# Side-chain changes in a nanobody against a bacterial four helix bundle protein

Target, a four helix bundle protein from bacteria: MNQQELEDRLIYFAADIVNFIEMLPATTAGKHFAGQLVRSGTSPALNYGEARGAESRKDFIHKNKVVLKELRESLIALKIIKIVKLIYGDQFLLNKLLKESDELVSIFVATLKSLGGK

Starting nanobody, numbered sequentially along its chain: EVQLVESGGGVVQPGGSLRLSCAASGFTISDDYMYWYRQAAGIERELIARINTSGDTAYVDSVKGRFTISRDNSENTMYLQMNSLRAEDTGLYYCAKLRRSSGGLVLGFIWGQGTLVTVSS

Predicted complex (target, then binder):
């Protein structure tokens, strides 16, 4: 997967997150996770886009670490939402996001291992 | 006032087909996600299919390949085409949409009254 394909994948993930948070209930927990996910779910695409413009290996690695952190936060939030059944209706989008966030985490773990360990 | 009215239910033999309709009023059917649920006797309503604002569809595994959700925006109506019906498909079929505040926050569901589908020999 080239860098453009990965960036596009992160952009579509962000779009799915934005659509998903519109289905969280008007409760204390629903508002909390909507705010958390809008930040952590959209930040990966933005930071990876900046990483592609990095002029040093060290800066590229740092931005990829930020991407991974935000993806892990998103994955955990989605897991909690599923466990407590904090959504109306669209478990299809929730399940898609759980799968995609897990796959994206694995990709960035592997990327950072390759960059930092060899 | 937002209303959903289901129709098209009936009695069919196993292997048969039905087309359910969900007529919407008080909102534009393509402006939000629309859902089909069903409820067999003695169990909770289960989500079976959804169509989003872009027309993308999703189905639970038990109906995938047999059921097709669609909508006609000119008639403000959603459909569920049900083919290869089985006895376990028997139940009340509901269309639903999210009920939202003026700010777009989810307050719950808006349901139709349901249409009965009976699959029996």
């Amino acid at each position: 997967m080239n860098q453009q394909e990965l960036e596009d994948r992160l952009i579509y993930f962000a779009a799915d997150i934005v659509n998903f948070i519109e289905m969280l209930p008007a409760t204390t927990a629903g508002k909390h996770f909507a705010g958390q996910l809008v930040r952590s779910g959209t930040s990966p695409a933005l930071n990876y886009g900046e990483a592609r413009g990095a002029e040093s290996r060290k800066d590229f690695i740092h931005k990829n670490k930020v991407v991974l952190k935000e993806l892990r936060e998103s994955l955990i939030a989605l897991k909690i939402i599923k466990i407590v059944k904090l959504i109306y209706g669209d478990q299809f989008l929730l399940n898609k996001l759980l799968k995609e966030s897990d796959e994206l985490v694995s990709i960035f773990v592997a990327t950072l291992k390759s960059l930092g360990g060899k | 006032e937002v209303q959903l009215v289901e129709s098209g239910g009936g009695v069919v033999q196993p292997g048969g087909s039905l087309r359910l309709s969900c007529a919407a009023s008080g909102f534009t059917i393509s402006d939000d996600y629309m859902y089909w649920y069903r409820q067999a006797a003695g169990i909770e309503r289960e989500l079976i299919a959804r169509i989003n604002t872009s027309g993308d569809t999703a189905y639970v595994d038990s109906v995938k390949g047999r059921f097709t959700i669609s909508r006609d925006n000119s008639e403000n109506t959603m459909y569920l085409q049900m083919n290869s019906l089985r006895a376990e498909d028997t139940g009340l079929y509901y269309c639903a949409k999210l009920r939202r505040s003026s700010g777009g926050l989810v307050l719950g569901f808006i349901w139709g009254q349901g249409t009965l589908v009976t699959v029996s020999s």

All structures and effects on binding were predicted by computer, not measured.

## Y35V+G108A

In the starting nanobody, Y35 of CDR1 rested against target G89 and D90, while G108 of CDR3 only grazed target Y88. Changing them to valine and alanine was predicted to weaken binding greatly. No reliable pose emerged. Valine may have been too short to reach the target loop, or alanine may have strained CDR3.

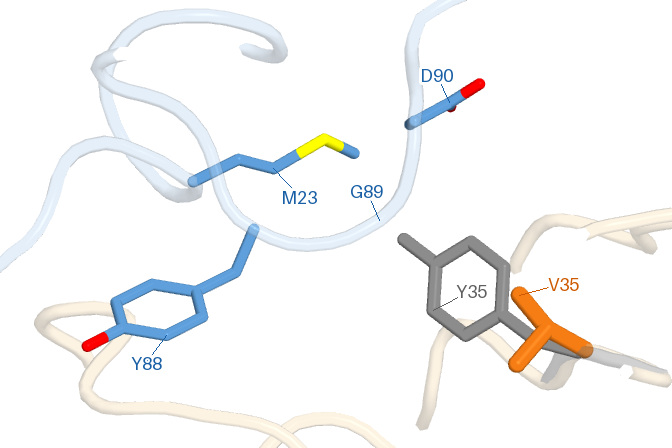
Y35V overlaid on the starting pose near target G89 and D90, with the old side chain gray, the new one orange and target residues blue. Only one of the repeated predictions is pictured each time, with dashes for its possible hydrogen bonds; only those that persist from model to model count as bonds in the text.

## L105F+V106L

This variant enlarged two CDR3 residues. L105 had touched target A26, and V106 had lain against target M23, L24 and Y88, its backbone hydrogen-bonded to that of A26. The variant was expected to be a much weaker binder than the start. Its placement was uncertain, but leucine may have fitted poorly where valine let the backbones meet.

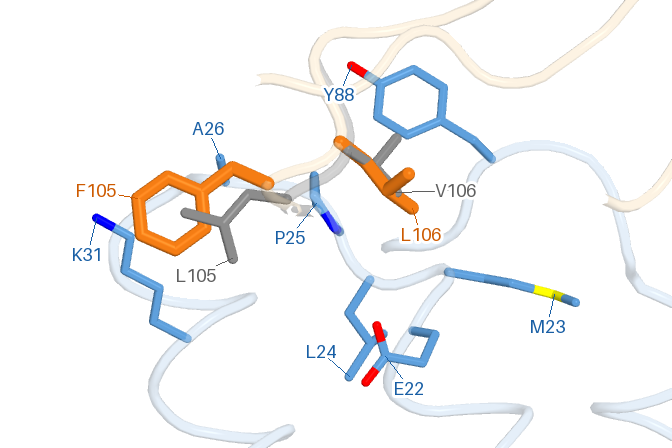
L105F+V106L overlaid on the starting pose near target M23, L24, A26 and Y88.

## Y33N+R50H

Binder Y33, changed here to asparagine, had contacted target M23 and D90. R50 of CDR2, changed to histidine, had leaned on target F92 and formed a salt bridge with D90. Together the changes were predicted to destabilize the complex severely, and no dependable pose remained. Histidine, shorter and mostly neutral, probably could not sustain the salt bridge, and asparagine offered less packing surface.

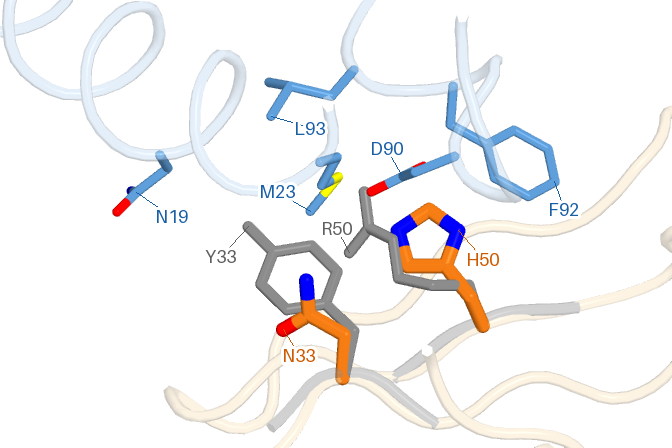
Y33N+R50H overlaid on the starting pose near target M23, D90 and F92.

## S101N+L105Y

In CDR3, asparagine replaced S101, which had no steady partner, and tyrosine replaced L105, which touched target A26. The pair was predicted to strengthen binding, and this variant became the current lead. Y105 lay across target P25, A26 and K31, whereas N101 merely brushed A26. The ring's broader surface was a plausible cause, although neither change was tested alone.

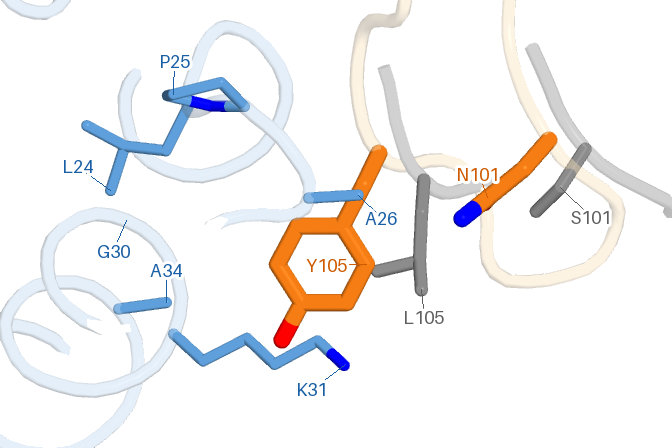
S101N+L105Y beside target P25, A26 and K31.

## Y35V+R100H

In the current lead, Y35 rested on target D90, and R100 of CDR3 hydrogen-bonded to the backbone of target E22. Substituting valine and histidine was predicted to diminish binding sharply. The nanobody could not be placed with confidence. Both replacements were shorter and may have failed to reach those partners.

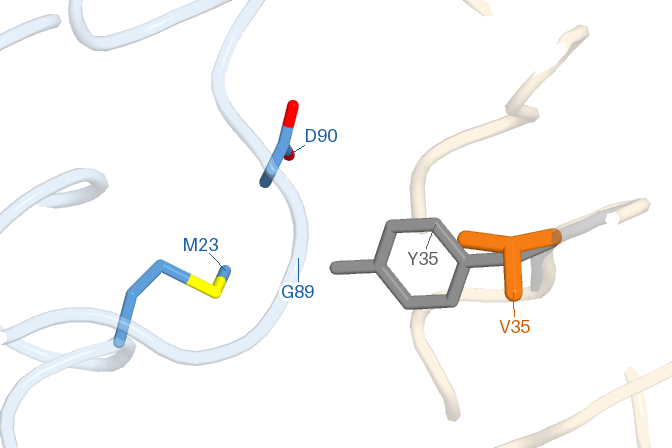
Y35V overlaid on the lead's pose near target M23, G89 and D90.

## L98F+R100G

Phenylalanine replaced L98 of CDR3, which sat against target M23, and glycine removed the R100 side chain that reached target E22. A far weaker binder was expected, and its pose was unresolved. Loss of the hydrogen bond, a floppier loop or crowding at M23 could each have contributed.

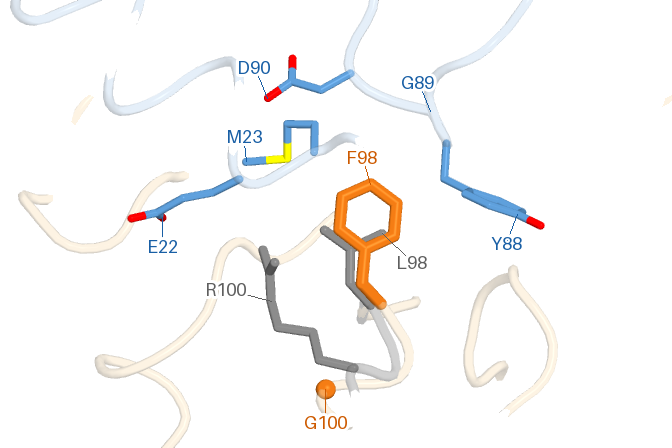
L98F+R100G overlaid on the lead's pose near target E22, M23 and Y88.

## Y35F+V106I

Binder Y35, next to target D90, lost its hydroxyl. V106, which touched target M23, L24 and Y88 and made backbone hydrogen bonds with L24 and A26, gained a carbon. These changes were predicted to destabilize the complex greatly. No trustworthy pose was available, but the result suggested a need for the hydroxyl, a tight fit around V106, or both.

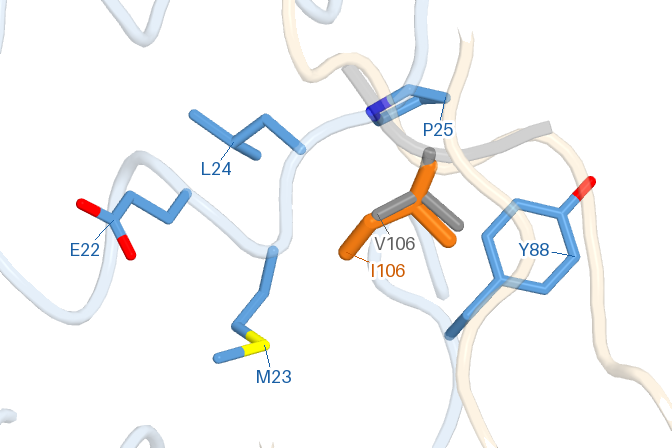
V106I overlaid on the lead's pose near target M23, L24 and Y88.

## L98F+R100N

Binder L98, beside target M23, again became phenylalanine, while R100, bonded to the target E22 backbone, became asparagine. The combination was predicted to weaken binding markedly and gave no settled pose. Asparagine can donate hydrogen bonds but probably lacked arginine's reach, though L98F could equally have been responsible.

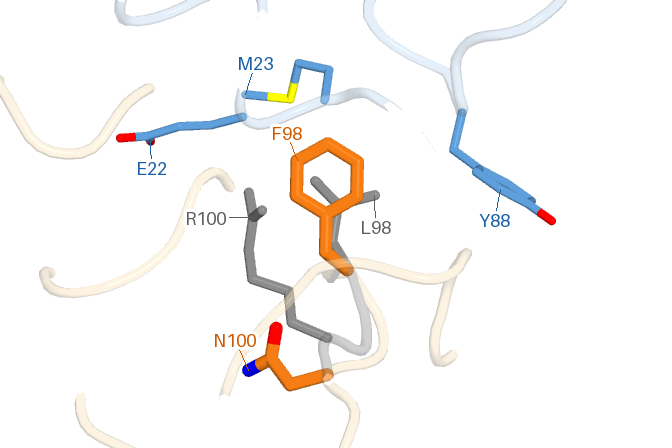
L98F+R100N overlaid on the lead's pose near target E22, M23 and Y88.

## A58D

A58 of CDR2 lay against target F92. Aspartate here was predicted to diminish binding drastically, leaving the binding mode undefined. A carboxylate is costly to strip of water, and the nonpolar ring of F92 probably offered neither compensation nor room.

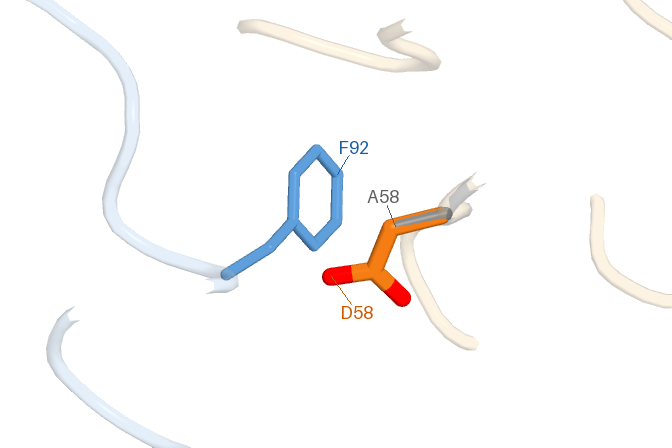
A58D overlaid on the lead's pose near target F92.

## F109M

F109 of CDR3 covered target Y88 and G89. Methionine in its place was predicted to stabilize the complex, and the change joined the current lead. M109 kept the same partners, and binder Y35 gained a hydrogen bond to the target D90 backbone. A flexible hydrophobic chain may have let this target loop settle better than a rigid ring did.

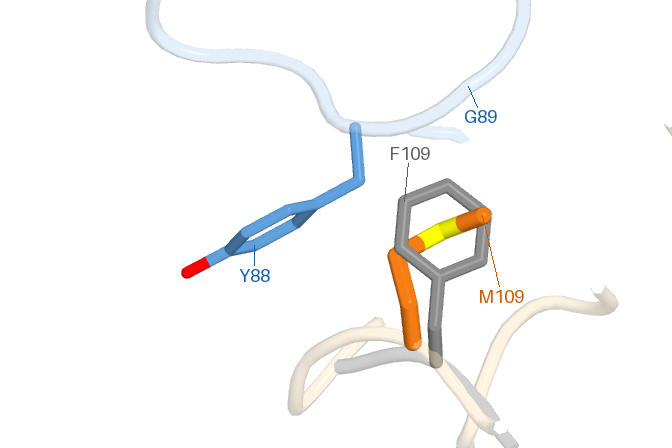
F109M beside target Y88 and G89.

## N52S+L107T

Serine replaced N52 of CDR2, which had no persistent target contact, and threonine replaced L107 of CDR3, which skimmed target Y88. Binding was predicted to stay about the same, so neither change was kept. S52 remained free of steady contacts and T107 still skimmed Y88, although binder Y35 lost its bond to the target D90 backbone. Both positions seemed peripheral enough to accept small polar residues.

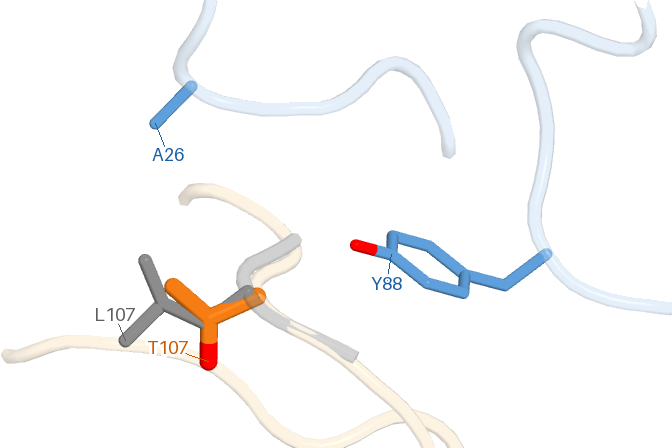
L107T beside target A26 and Y88.

## D32N+L107T

Here L107T, at the edge of target Y88, accompanied a change to asparagine at D32, a CDR1 residue without a steady partner. This variant was expected to be a stronger binder and became the current lead. N32 found no lasting contact, T107 stayed marginal, and binder V106 lost its backbone bond to target A26, so the contacts did not explain the gain. The preceding variant hinted that removing the charge mattered more than L107T.

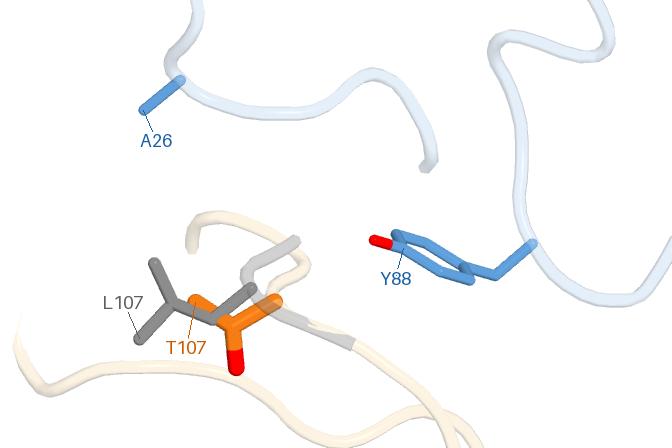
L107T with target A26 and Y88 nearby.

## V106M+T107M

Methionines replaced binder V106, nestled against target M23 and Y88, and T107, which grazed Y88. The changes were predicted to weaken binding substantially. M106 retained the same partners, and M107 lightly touched target A26 and Y88. The contacts gave no clear cause, though a longer chain at 106 may have fitted badly, in keeping with the leucine and isoleucine variants.

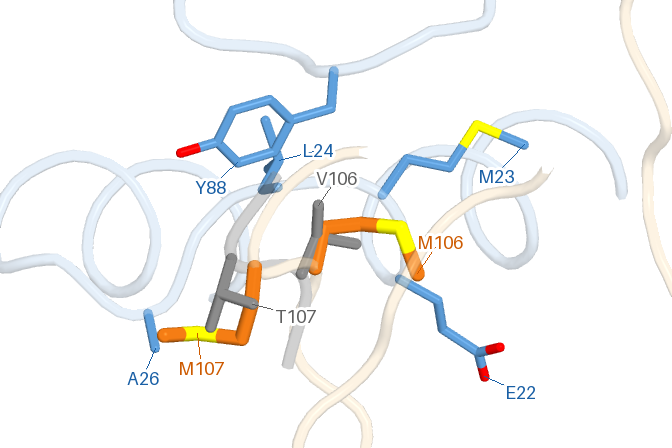
V106M+T107M beside target M23, A26 and Y88.

## Y35Q

Binder Y35, lying on target G89 and D90, was changed to glutamine. The result was expected to be a much weaker binder, with no convincing pose. Polarity alone apparently could not replace tyrosine. Alongside the valine and phenylalanine variants, which carried other changes, this suggested that ring and hydroxyl might both matter.

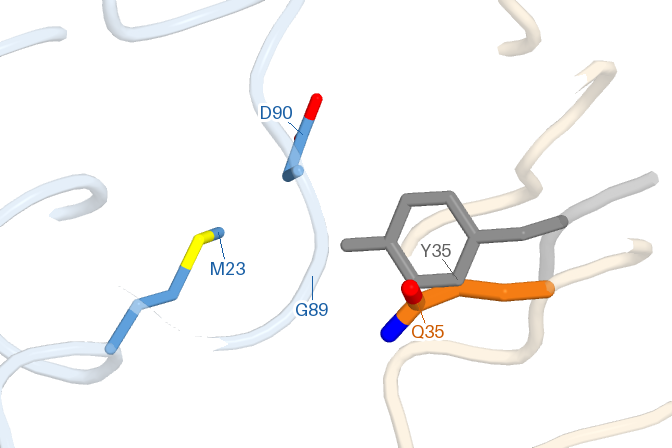
Y35Q overlaid on the lead's pose near target M23, G89 and D90.

## Y105L+M109L

Leucines replaced binder Y105, by now resting only on target A26, and M109, which contacted target Y88 and G89. Predicted binding was essentially unchanged, and the current lead stood. L105 touched target A26 and K31, L109 kept only Y88, and binder V106 regained its backbone bond to A26. Either both sites tolerated another hydrophobic residue, or gains and losses cancelled.

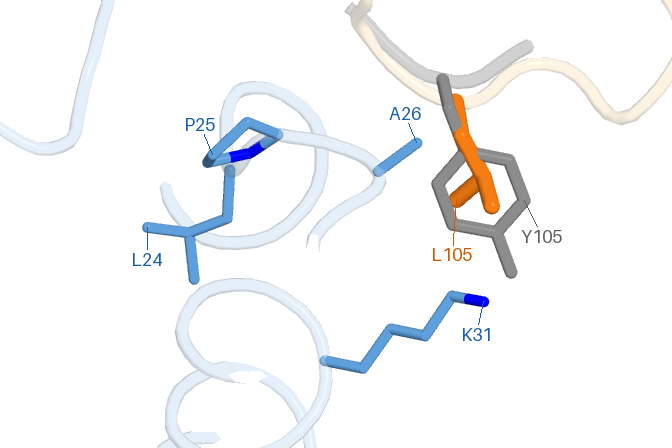
Y105L beside target P25, A26 and K31.

## R100H+T107W

Binder R100, the hydrogen-bond donor to target E22, became histidine, and T107, on the fringe of target Y88, became tryptophan. This was predicted to destabilize the complex considerably. H100 held no steady contact, and W107 still only brushed Y88. The lost bond was a likely cause, though tryptophan's bulk may have added to it.

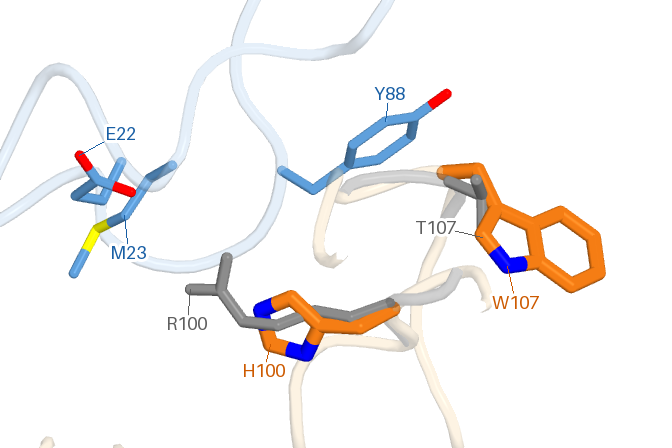
R100H+T107W beside target E22, M23 and Y88.

## N52S+Y105W

Serine replaced binder N52, which lacked a steady partner, and tryptophan replaced Y105, which touched target A26. The pair was predicted to boost binding and was carried forward. W105 spread over target L24, P25, A26, K31 and A34, while S52 made no lasting contact. Binder V106 gained a backbone bond to target L24, and framework L47 lost touch with target Q91. The large indole probably helped by spanning the target loop and adjoining helix, since N52S had earlier been part of a neutral variant.

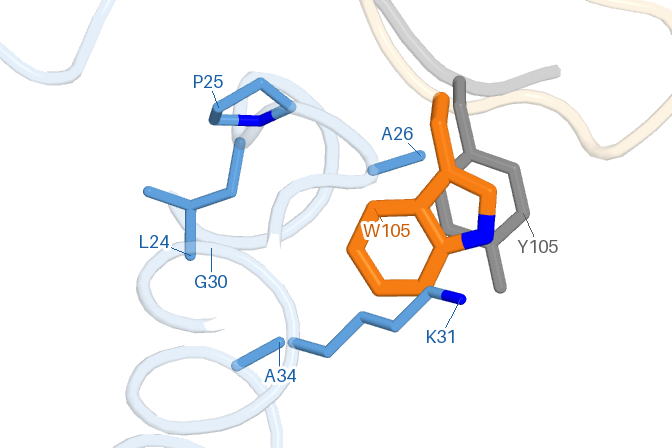
Y105W beside target L24, P25, A26, K31 and A34.

## D32N+N52S+S101N+L105W+L107T+F109M

The best design overall carried these changes and was expected to be a far stronger binder than the start, with a confidently modelled interface.

Its sequence: EVQLVESGGGVVQPGGSLRLSCAASGFTISDNYMYWYRQAAGIERELIARISTSGDTAYVDSVKGRFTISRDNSENTMYLQMNSLRAEDTGLYYCAKLRRNSGGWVTGMIWGQGTLVTVSS

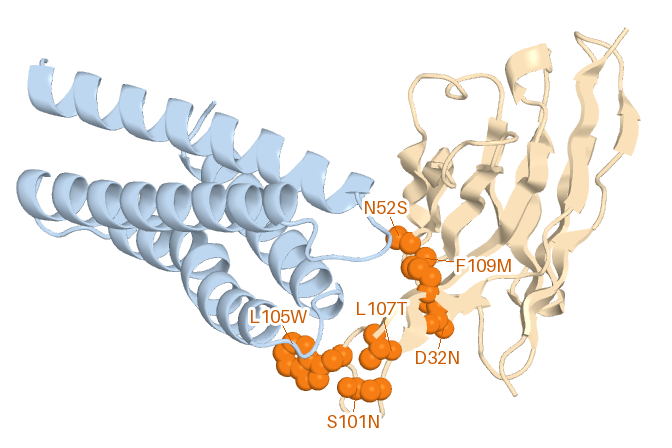
The final complex, with the target pale blue, the binder pale orange and side chains that differ from the start as orange spheres.

## What the predictions favored

Around the target's Y88–F92 stretch, the predictions favored a binder with tyrosine at 35 to hydrogen-bond with D90 and arginine at 50 to pair with its charge. Nonpolar binder residues L47, A58 and V60 surrounded target F92, and flexible methionine at 109 suited target Y88 and G89 better than phenylalanine.

Along the target's E22–A34 stretch, they favored arginine at binder position 100 to reach the E22 backbone, Y33 and L98 against M23, and compact valine at 106 where the backbones paired. Tryptophan at 105 gave the broadest coverage. Peripheral binder positions 32, 52, 101 and 107 accepted small polar residues.

The clearest things to avoid were a negative charge at binder position 58 and the loss of tyrosine at 35. Every variant that shortened R100, enlarged L98 or V106, or replaced Y33 and R50 was also predicted to bind much more weakly, although those changes were only examined in pairs.